# Side-chain recognition between a nanobody and the toxin RelE

The target was the addiction module toxin RelE, from candidate phyla bacteria, and the binder was a 118-residue nanobody (VHH).

Target sequence: MMEFLYHDGIKNEIAATERRFRNIQQAISAFERLCEVQFNPMLPKQVIAPAKLHRVTQNDIWTMWKVELVVSNSGLRPNQYPRVWFAVKGSVLVFLCFSTHMDNYNTKECTDVALSRVTDFF

Starting nanobody: QVQLQESGGGLVQAGGSLRLSCTTSGFTSSGFGLSWFRQAPGEEREFVGKIYTVIDNTKYADSVKGRFTISRDNAKNTFYLQMNSLKTEDTAVYYCAASGLRTTYYYWGQGTQVTVSS

Predicted starting complex, target first:
């Protein structure tokens, strides 16, 4: 069973998005259920669309990923879905950065932010 | 309902040591961050350090690094703040706090007074 942790910074980013858009928490919960299968340390299975999931970097301790988070019935259009950075080590998954169209999906800066934040966990 | 209760505060001479305890209850899921904060009179509440319930990774404020250590006893639902080499500026009310899984607010204990005399 996977354990999900959230950096305080991503909590702020999620909260900011929730002020304007619905169903963000439900989408994150649904994504956690997909991660239970995709990143299962015993029997992993691809259940997240490969076009939406990208490996950002890895070392001998953890792997960092970025995903397009599908948020149905949110007030977001499909081209506005958030991008989420997270890292996986064994059965532990830590959510690190959350970026939206409102901040122009600043991927390089969010990757640098996620790399800084991951050191709080691993 | 999440509840936190601090204990172990008191009066100690500078250079001395003190261990604070935080007993927790009411957590419905793992993965909470447990933190220590402190507040001196007339000051804003200041972060001291944190530990996660699932992993033993810790983080400390620069002002306490090397002097303070956080540990846990999962069997007792208790977290500790071991304070060594205490200084008068460590005088404060110490709070334990838990951060919610995906929210920005903290659950707070009532606080325990630590007074470091010269």
């Amino acid at each position: 069973m996977m354990e999900f942790l959230y950096h305080d910074g991503i909590k702020n980013e999620i909260a900011a998005t929730e002020r304007r858009f619905r169903n963000i928490q439900q989408a994150i919960s649904a994504f956690e259920r997909l991660c239970e299968v995709q990143f299962n340390p015993m029997l992993p299975k691809q259940v997240i669309a490969p076009a939406k999931l990208h490996r950002v970097t890895q070392n001998d301790i953890w792997t960092m990923w970025k995903v397009e988070l599908v948020v149905s019935n949110s007030g977001l259009r499909p081209n506005q879905y958030p991008r989420v950075w997270f890292a996986v080590k064994g059965s532990v998954l830590v959510f690190l950065c959350f970026s939206t169209h409102m901040d122009n999906y600043n991927t390089k800066e969010c990757t640098d932010v996620a790399l800084s934040r991951v050191t709080d966990f691993f | 309902q999440v509840q936190l209760q601090e204990s172990g505060g008191g009066l100690v001479q500078a250079g001395g040591s003190l261990r604070l305890s935080c007993t927790t209850s009411g957590f419905t899921s793992s993965g909470f961050g447990l933190s220590w904060f402190r507040q001196a009179p007339g000051e804003e509440r200041e972060f001291v350090g944190k530990i996660y319930t699932v992993i033993d990774n810790t983080k400390y404020a620069d002002s306490v690094k090397g002097r303070f250590t956080i540990s846990r006893d999962n069997a007792k639902n208790t977290f500790y703040l071991q304070m060594n080499s205490l200084k008068t500026e460590d005088t404060a009310v110490y709070y334990c706090a838990a951060s919610g899984l995906r929210t920005t607010y903290y659950y707070w204990g009532q606080g325990t007074q630590v007074t470091v005399s010269s």

Residues are numbered sequentially along each chain, not by an antibody scheme. Nothing was measured in a laboratory: all structures were predicted, and each effect was judged from the computed interface.

The site on the target combined strand residues (E3 to Y6, V92 and V94) with helical ones (D8, K11, N12, Q25, I28, S29 and E32) and the C-terminal stretch T119 to F122. In the starting model, the nanobody's CDR1 loop lay beside target E3. CDR2 covered a hydrophobic patch of target L5, V92 and F121 and paired lysines with target D8 and D120, while CDR3 reached across the helices. Each variant was compared with the best design so far, here called the working design.

## 1. G31A/R102G/Y106F

The G31A/R102G/Y106F changes compromised predicted affinity for the target. In CDR3, R102 had lain against target Y6, Q25, I28 and S29, hydrogen-bonded to Q25 and S29, and formed a salt bridge with E32. Glycine has no side chain to do this work. Phenylalanine also lacks the hydroxyl suited to binder Y106's hydrogen bond with target D8, while G31 in CDR1 had only grazed the target. The variant could not be placed reliably, and the start remained the working design.

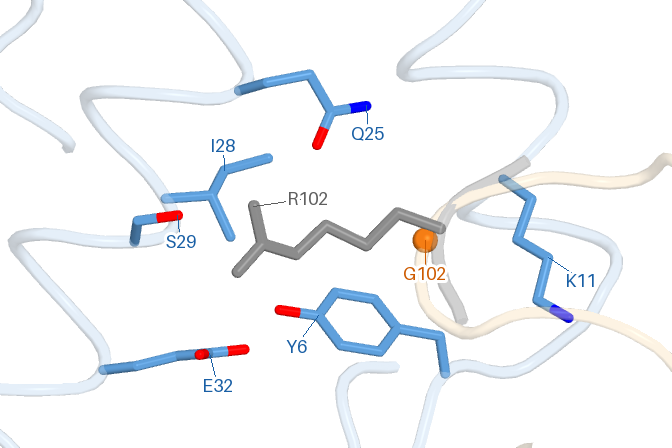
R102G overlaid on the earlier pose, with the old side chain in gray, the new residue in orange and target Y6, Q25, I28, S29 and E32 in blue. The close-ups each come from a single predicted structure, whose polar contacts are dashed; the text goes by what most predictions agree on, which may be fewer bonds.

## 2. Y52E/R102G

Y52E/R102G probably impaired binding, according to the prediction. Besides removing the arginine, it replaced a CDR2 ring that had rested on target L5 and F121 with a carboxylate, which is costly to bury against nonpolar groups. Either change could have been responsible, and no dependable pose emerged.

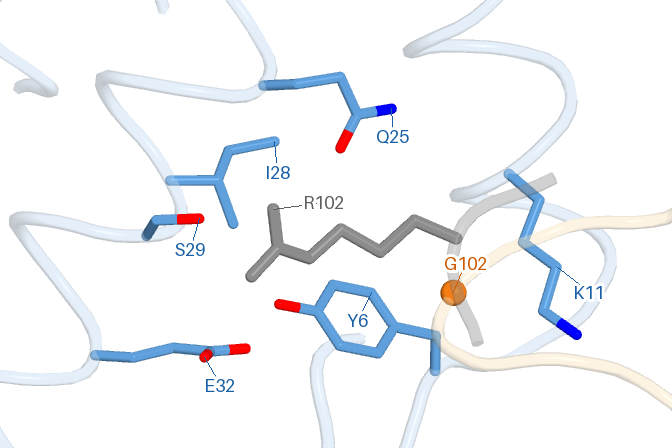
R102G superimposed on the earlier pose, near target Y6, Q25, S29 and E32.

## 3. S99P/R102F/T104H

Bearing S99P/R102F/T104H in CDR3, the nanobody was predicted to bind less strongly. Binder S99 had hydrogen-bonded to target K11, and binder T104 had leaned on K11 and N12. The new arrangement was uncertain, but proline lacks serine's hydroxyl and constrains the backbone, while phenylalanine offers bulk without arginine's charge or hydrogen-bond donors.

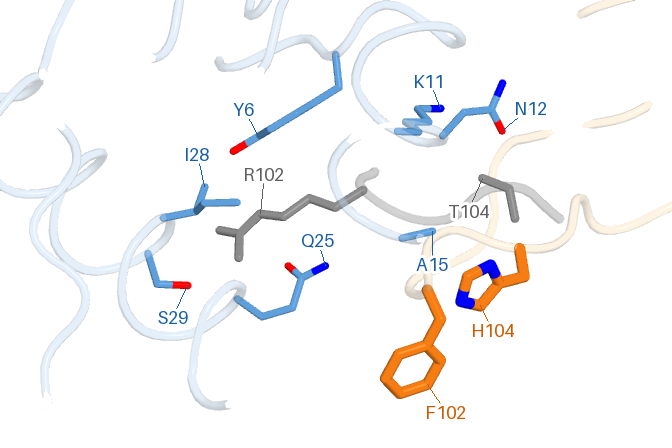
R102F and T104H laid onto the earlier pose, among target Y6, K11, N12, Q25 and I28.

## 4. I55S/N57F

I55S/N57F was flagged by the model as probably looser than the working design. In CDR2, I55 had covered target L5, V92 and F121, a patch that a small, polar serine would be expected to fill poorly. Binder N57 had touched target F121 and hydrogen-bonded to the backbone of D120 and F121. Phenylalanine's side chain cannot make such bonds, although its actual contacts were unresolved.

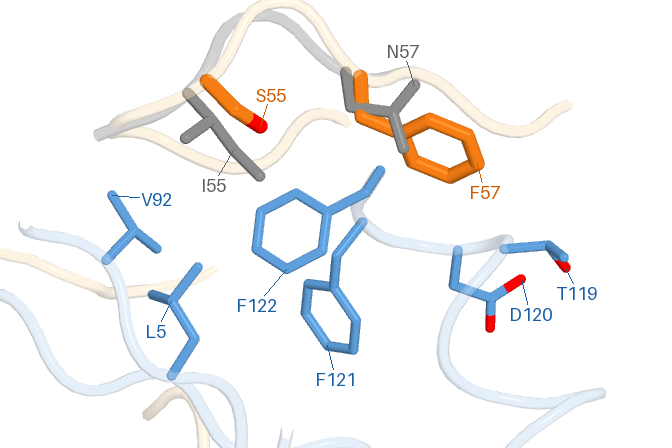
I55S and N57F on the earlier pose, with target L5, V92 and T119 to F122.

## 5. I55Y/K59H

The CDR2 pair I55Y/K59H tended to worsen modelled binding. Histidine, shorter than lysine and mostly neutral, was unlikely to preserve binder K59's salt bridge with target D120. Tyrosine may also have fitted the hydrophobic patch less well than isoleucine. There was no trustworthy pose against which to check either idea.

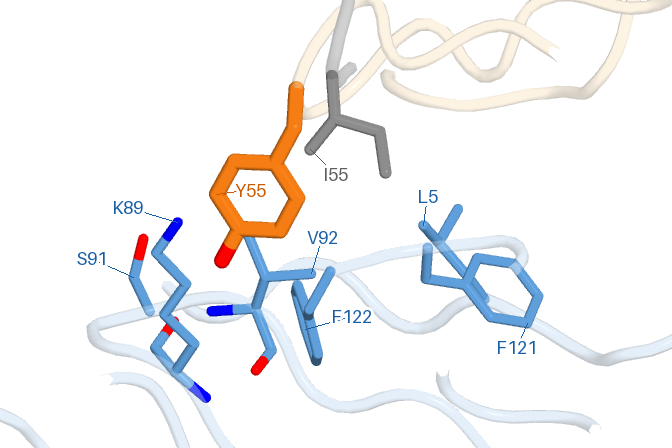
I55Y overlaid on the earlier pose, beside target L5, V92, F121 and F122.

## 6. V54K/K59Q/T103H

With V54K/K59Q/T103H, computed target engagement was reduced relative to the working design. V54 in CDR2 had sat against target E3, so a lysine there might have found an acidic partner. However, glutamine removed the charge facing target D120, and histidine enlarged a CDR3 residue that had only brushed target K11. The variant's placement was uncertain, and these effects could not be separated.

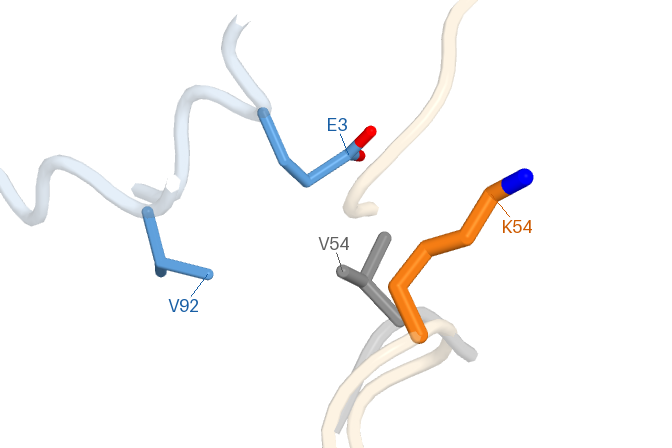
V54K with target E3 and V92.

## 7. K59Y/S99R/T103M

K59Y/S99R/T103M lowered predicted affinity. Once more the lysine paired with target D120 was gone. Arginine at binder position 99 also put a positive charge where serine had bonded to target K11, making repulsion plausible. No reliable pose was available to confirm this or to show what the methionine did.

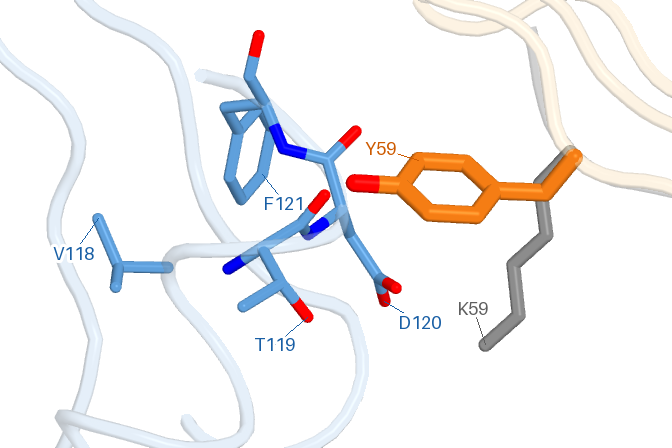
K59Y laid onto the earlier pose, next to target V118 to F121.

## 8. V54N/R102H

In the model, V54N/R102H probably weakened binding. Histidine lacks the reach and steady charge with which binder R102 had spanned target Y6 and E32, and asparagine replaced the valine beside target E3 with a polar group. Either loss could have mattered, but the new contacts could not be established.

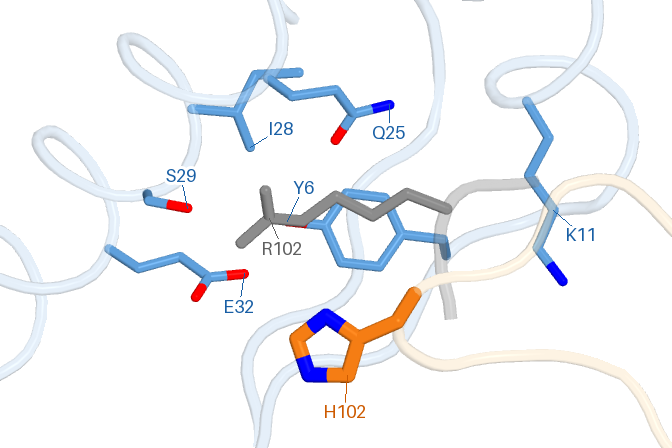
R102H superimposed on the earlier pose, with target Y6, Q25, I28, S29 and E32.

## 9. V54G/R102Q/T103Y

Carrying V54G/R102Q/T103Y, the nanobody was expected to hold the target less strongly. Glutamine keeps some of arginine's capacity for hydrogen bonding but cannot form a salt bridge with target E32. Glycine removed the side chain resting on target E3, and tyrosine added bulk near target K11. The complex was too uncertain to apportion the loss.

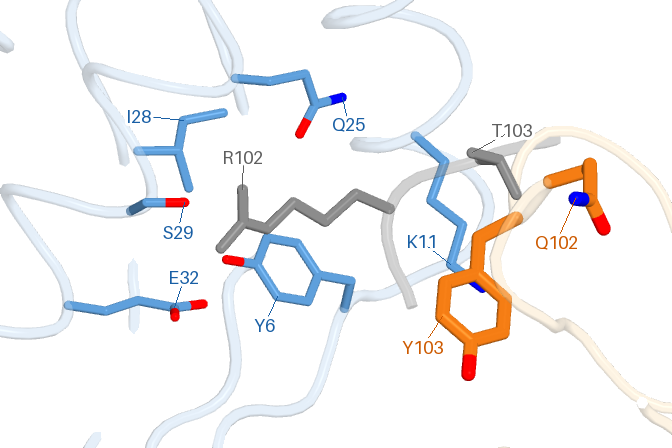
R102Q and T103Y on the earlier pose, near target Y6, K11, Q25 and E32.

## 10. G31E/N57D

G31E/N57D was computed to be probably looser than the working design. Both changes brought acids toward acids: binder position 31 lay near target E3, and position 57 beside target D120 and the end of the chain. Aspartate's side chain also cannot donate a hydrogen bond to a backbone carbonyl. Charge repulsion was a reasonable inference, though no firm pose supported it.

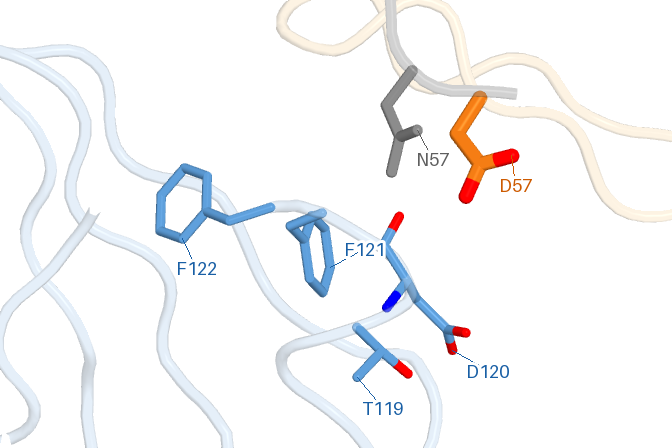
N57D beside target T119, D120, F121 and F122.

## 11. N57Y/R102Q/T104K

The combination N57Y/R102Q/T104K tended to worsen predicted binding. It set an aromatic ring by the target's C-terminal backbone, removed the charge paired with target E32, and put a lysine where threonine had met target K11 and N12. Each was a possible liability in a variant that could not be positioned with confidence. The working design was still the starting sequence.

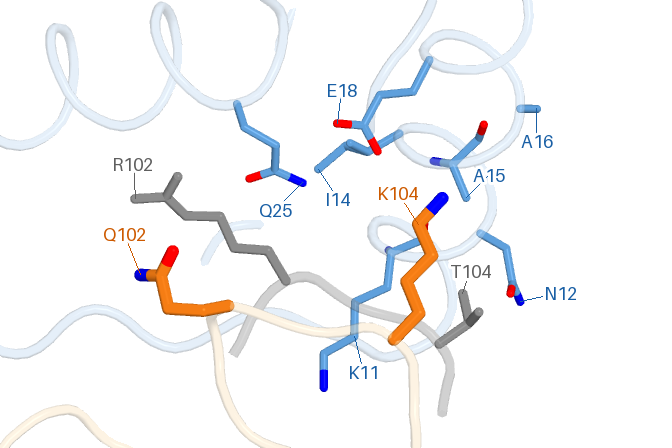
R102Q and T104K overlaid on the earlier pose, with target K11, N12, A15, E18 and Q25.

## 12. G31S/L101G

With G31S/L101G, computed target engagement improved relative to the working design. Where glycine had only skimmed target E3, F4 and L5, binder S31 hydrogen-bonded to E3, a small hydroxyl being a natural partner for a carboxylate. In CDR3, L101 had made little contact, so glycine sacrificed little packing and may have let the loop adjust.

Elsewhere, binder N57 gained a hydrogen bond to the backbone of target T119, while binder G100 lost its backbone bond to target K11 and binder T104 its contact with target N12. Neither change could be credited alone, and both entered the working design.

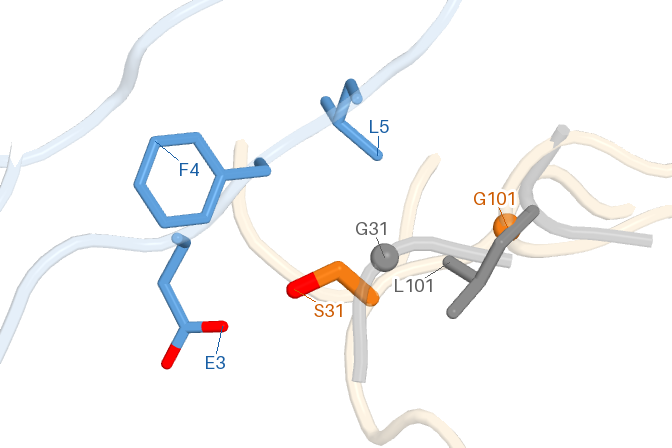
G31S and L101G with target E3, F4 and L5.

## 13. G101R/R102S

G101R/R102S severely compromised predicted affinity. In effect, it moved the CDR3 arginine back one place, to a position that had scarcely reached target Y6 and K11. Binder R102 had been hydrogen-bonding to target Y6, Q25 and S29, lying against Y6 and I28, and pairing with E32. No credible pose resulted, suggesting that a neighbouring arginine could not stand in for it. The variant was dropped.

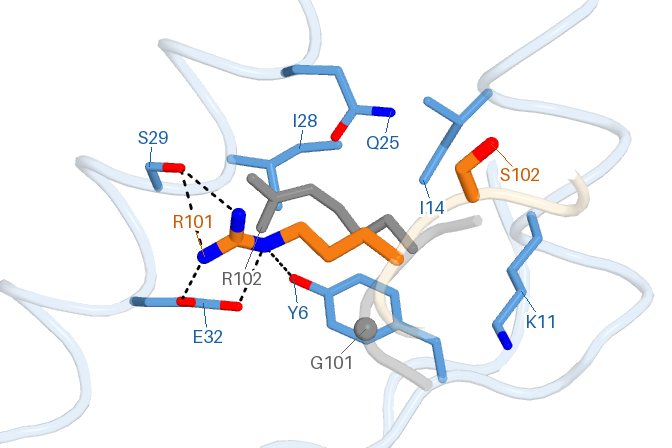
G101R and R102S among target Y6, K11, Q25, I28, S29 and E32.

## 14. F32Y/S99E/T103S

By prediction, F32Y/S99E/T103S probably improved binding. At position 99 in CDR3, a hydrogen bond to target K11 became a salt bridge, although the new glutamate also lay close to the like-charged target D8. Binder S103 kept the backbone hydrogen bond that threonine had made to K11, and Y32 in CDR1, like the phenylalanine before it, only grazed target L5. The salt bridge was the most visible explanation, but it was not tested alone. All three changes were carried forward.

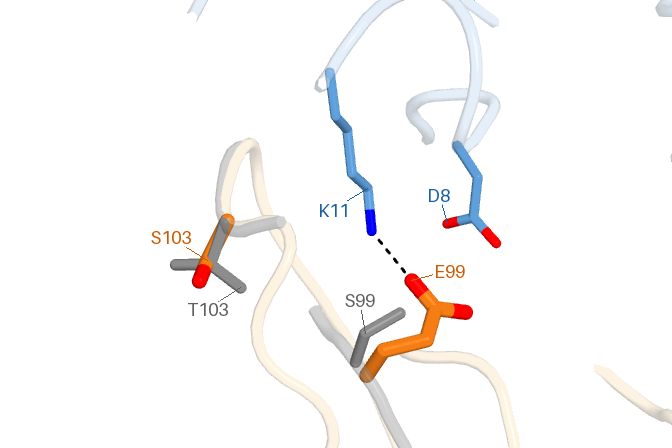
S99E and T103S with target D8 and K11.

## 15. Y32F/V54N/E99D

Bearing Y32F/V54N/E99D, the nanobody was modelled as binding less strongly. Binder V54 had rested on target E3 and L5. Asparagine kept the E3 contact and added a hydrogen bond, but no longer covered L5, and neither did binder I55. Binder D99 retained both the salt bridge to target K11 and the proximity to D8, while position 32 stayed marginal.

There were gains too: binder S31 settled against target L5, and binder K50 bridged to target D8. The backbone bond to target K11 moved from binder S103 to G101. Poorer CDR2 packing may have outweighed the gains, but the contacts did not settle the matter. The working design was unchanged.

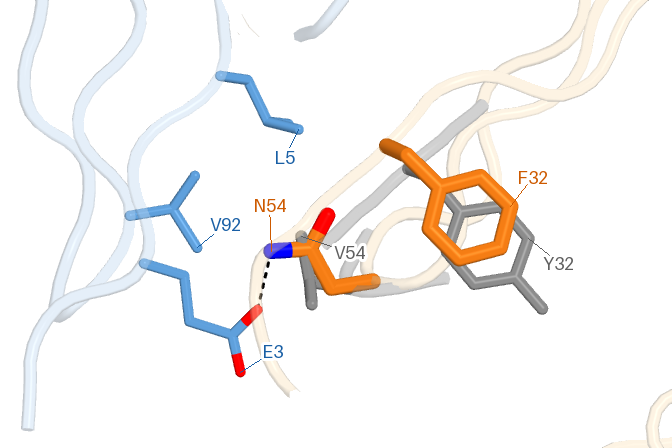
V54N and Y32F near target E3, L5 and V92.

## 16. N57K/T58A

N57K/T58A, in CDR2, was flagged by the model as probably tighter than the working design. Binder N57 had touched target F121 and bonded to its backbone. The longer lysine instead hydrogen-bonded to the backbone of target T119 and lay against F122, roles that suit an amine on a hydrocarbon stem. Binder I55 also reached F122, and the salt bridge from binder K50 to target D8, present at the start, returned. Position 58 made no steady target contact before or after, though an indirect effect could not be excluded. Both changes were kept.

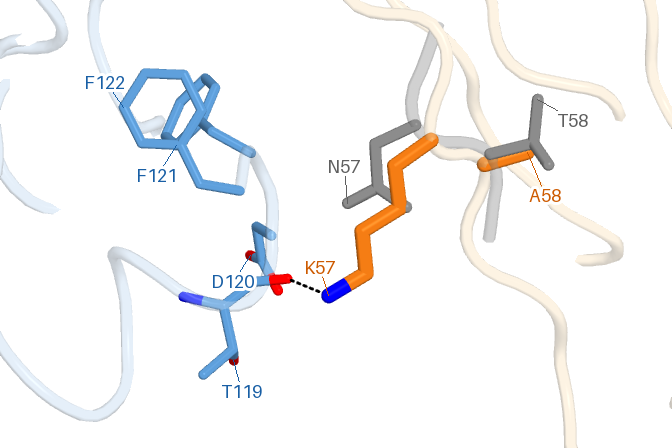
N57K and T58A with target T119, D120, F121 and F122.

## The resulting design

Variant 16 was the best overall, differing from the start by G31S/F32Y/N57K/T58A/S99E/L101G/T103S. It ranked far above the starting design in predicted binding, and its interface was modelled with moderate confidence.

Final nanobody: QVQLQESGGGLVQAGGSLRLSCTTSGFTSSSYGLSWFRQAPGEEREFVGKIYTVIDKAKYADSVKGRFTISRDNAKNTFYLQMNSLKTEDTAVYYCAAEGGRSTYYYWGQGTQVTVSS

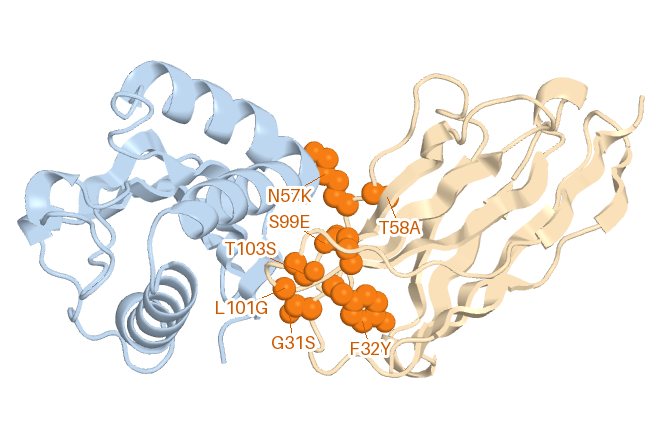
The whole final complex, with the target in pale blue, the binder in pale orange and the side chains that differ from the start as orange spheres.

## What the target asks of a binder

In CDR3, the predictions favored arginine at 102, long enough to lie along target Y6 and I28 while bonding to Y6, Q25 and S29 and pairing with E32. Every variant that replaced it fared worse, though each carried other changes too. The preferred loop met target K11 with glutamate at 99, kept small residues at 101, 103 and 104, and offered Y106 to target D8.

In CDR2, they favored nonpolar cover from Y52, V54 and I55 over target L5, V92, F121 and F122. Lysines flanked this patch: binder K50 for target D8, K59 for target D120, and K57 for the backbone of target T119. In CDR1, serines at 30 and 31 supplied hydrogen bonds to target E3.

The disfavored variants put polar groups in place of CDR2's hydrophobic contacts, removed K59, or placed aromatic rings at 57. Others introduced acids at binder positions 31 and 57, near the target's own acids, or bases at 99 and 104, near target K11. Because the changes always came in groups, these are inferred preferences: keep the arginine in place, cover the hydrophobic patch, and complement the charges around it.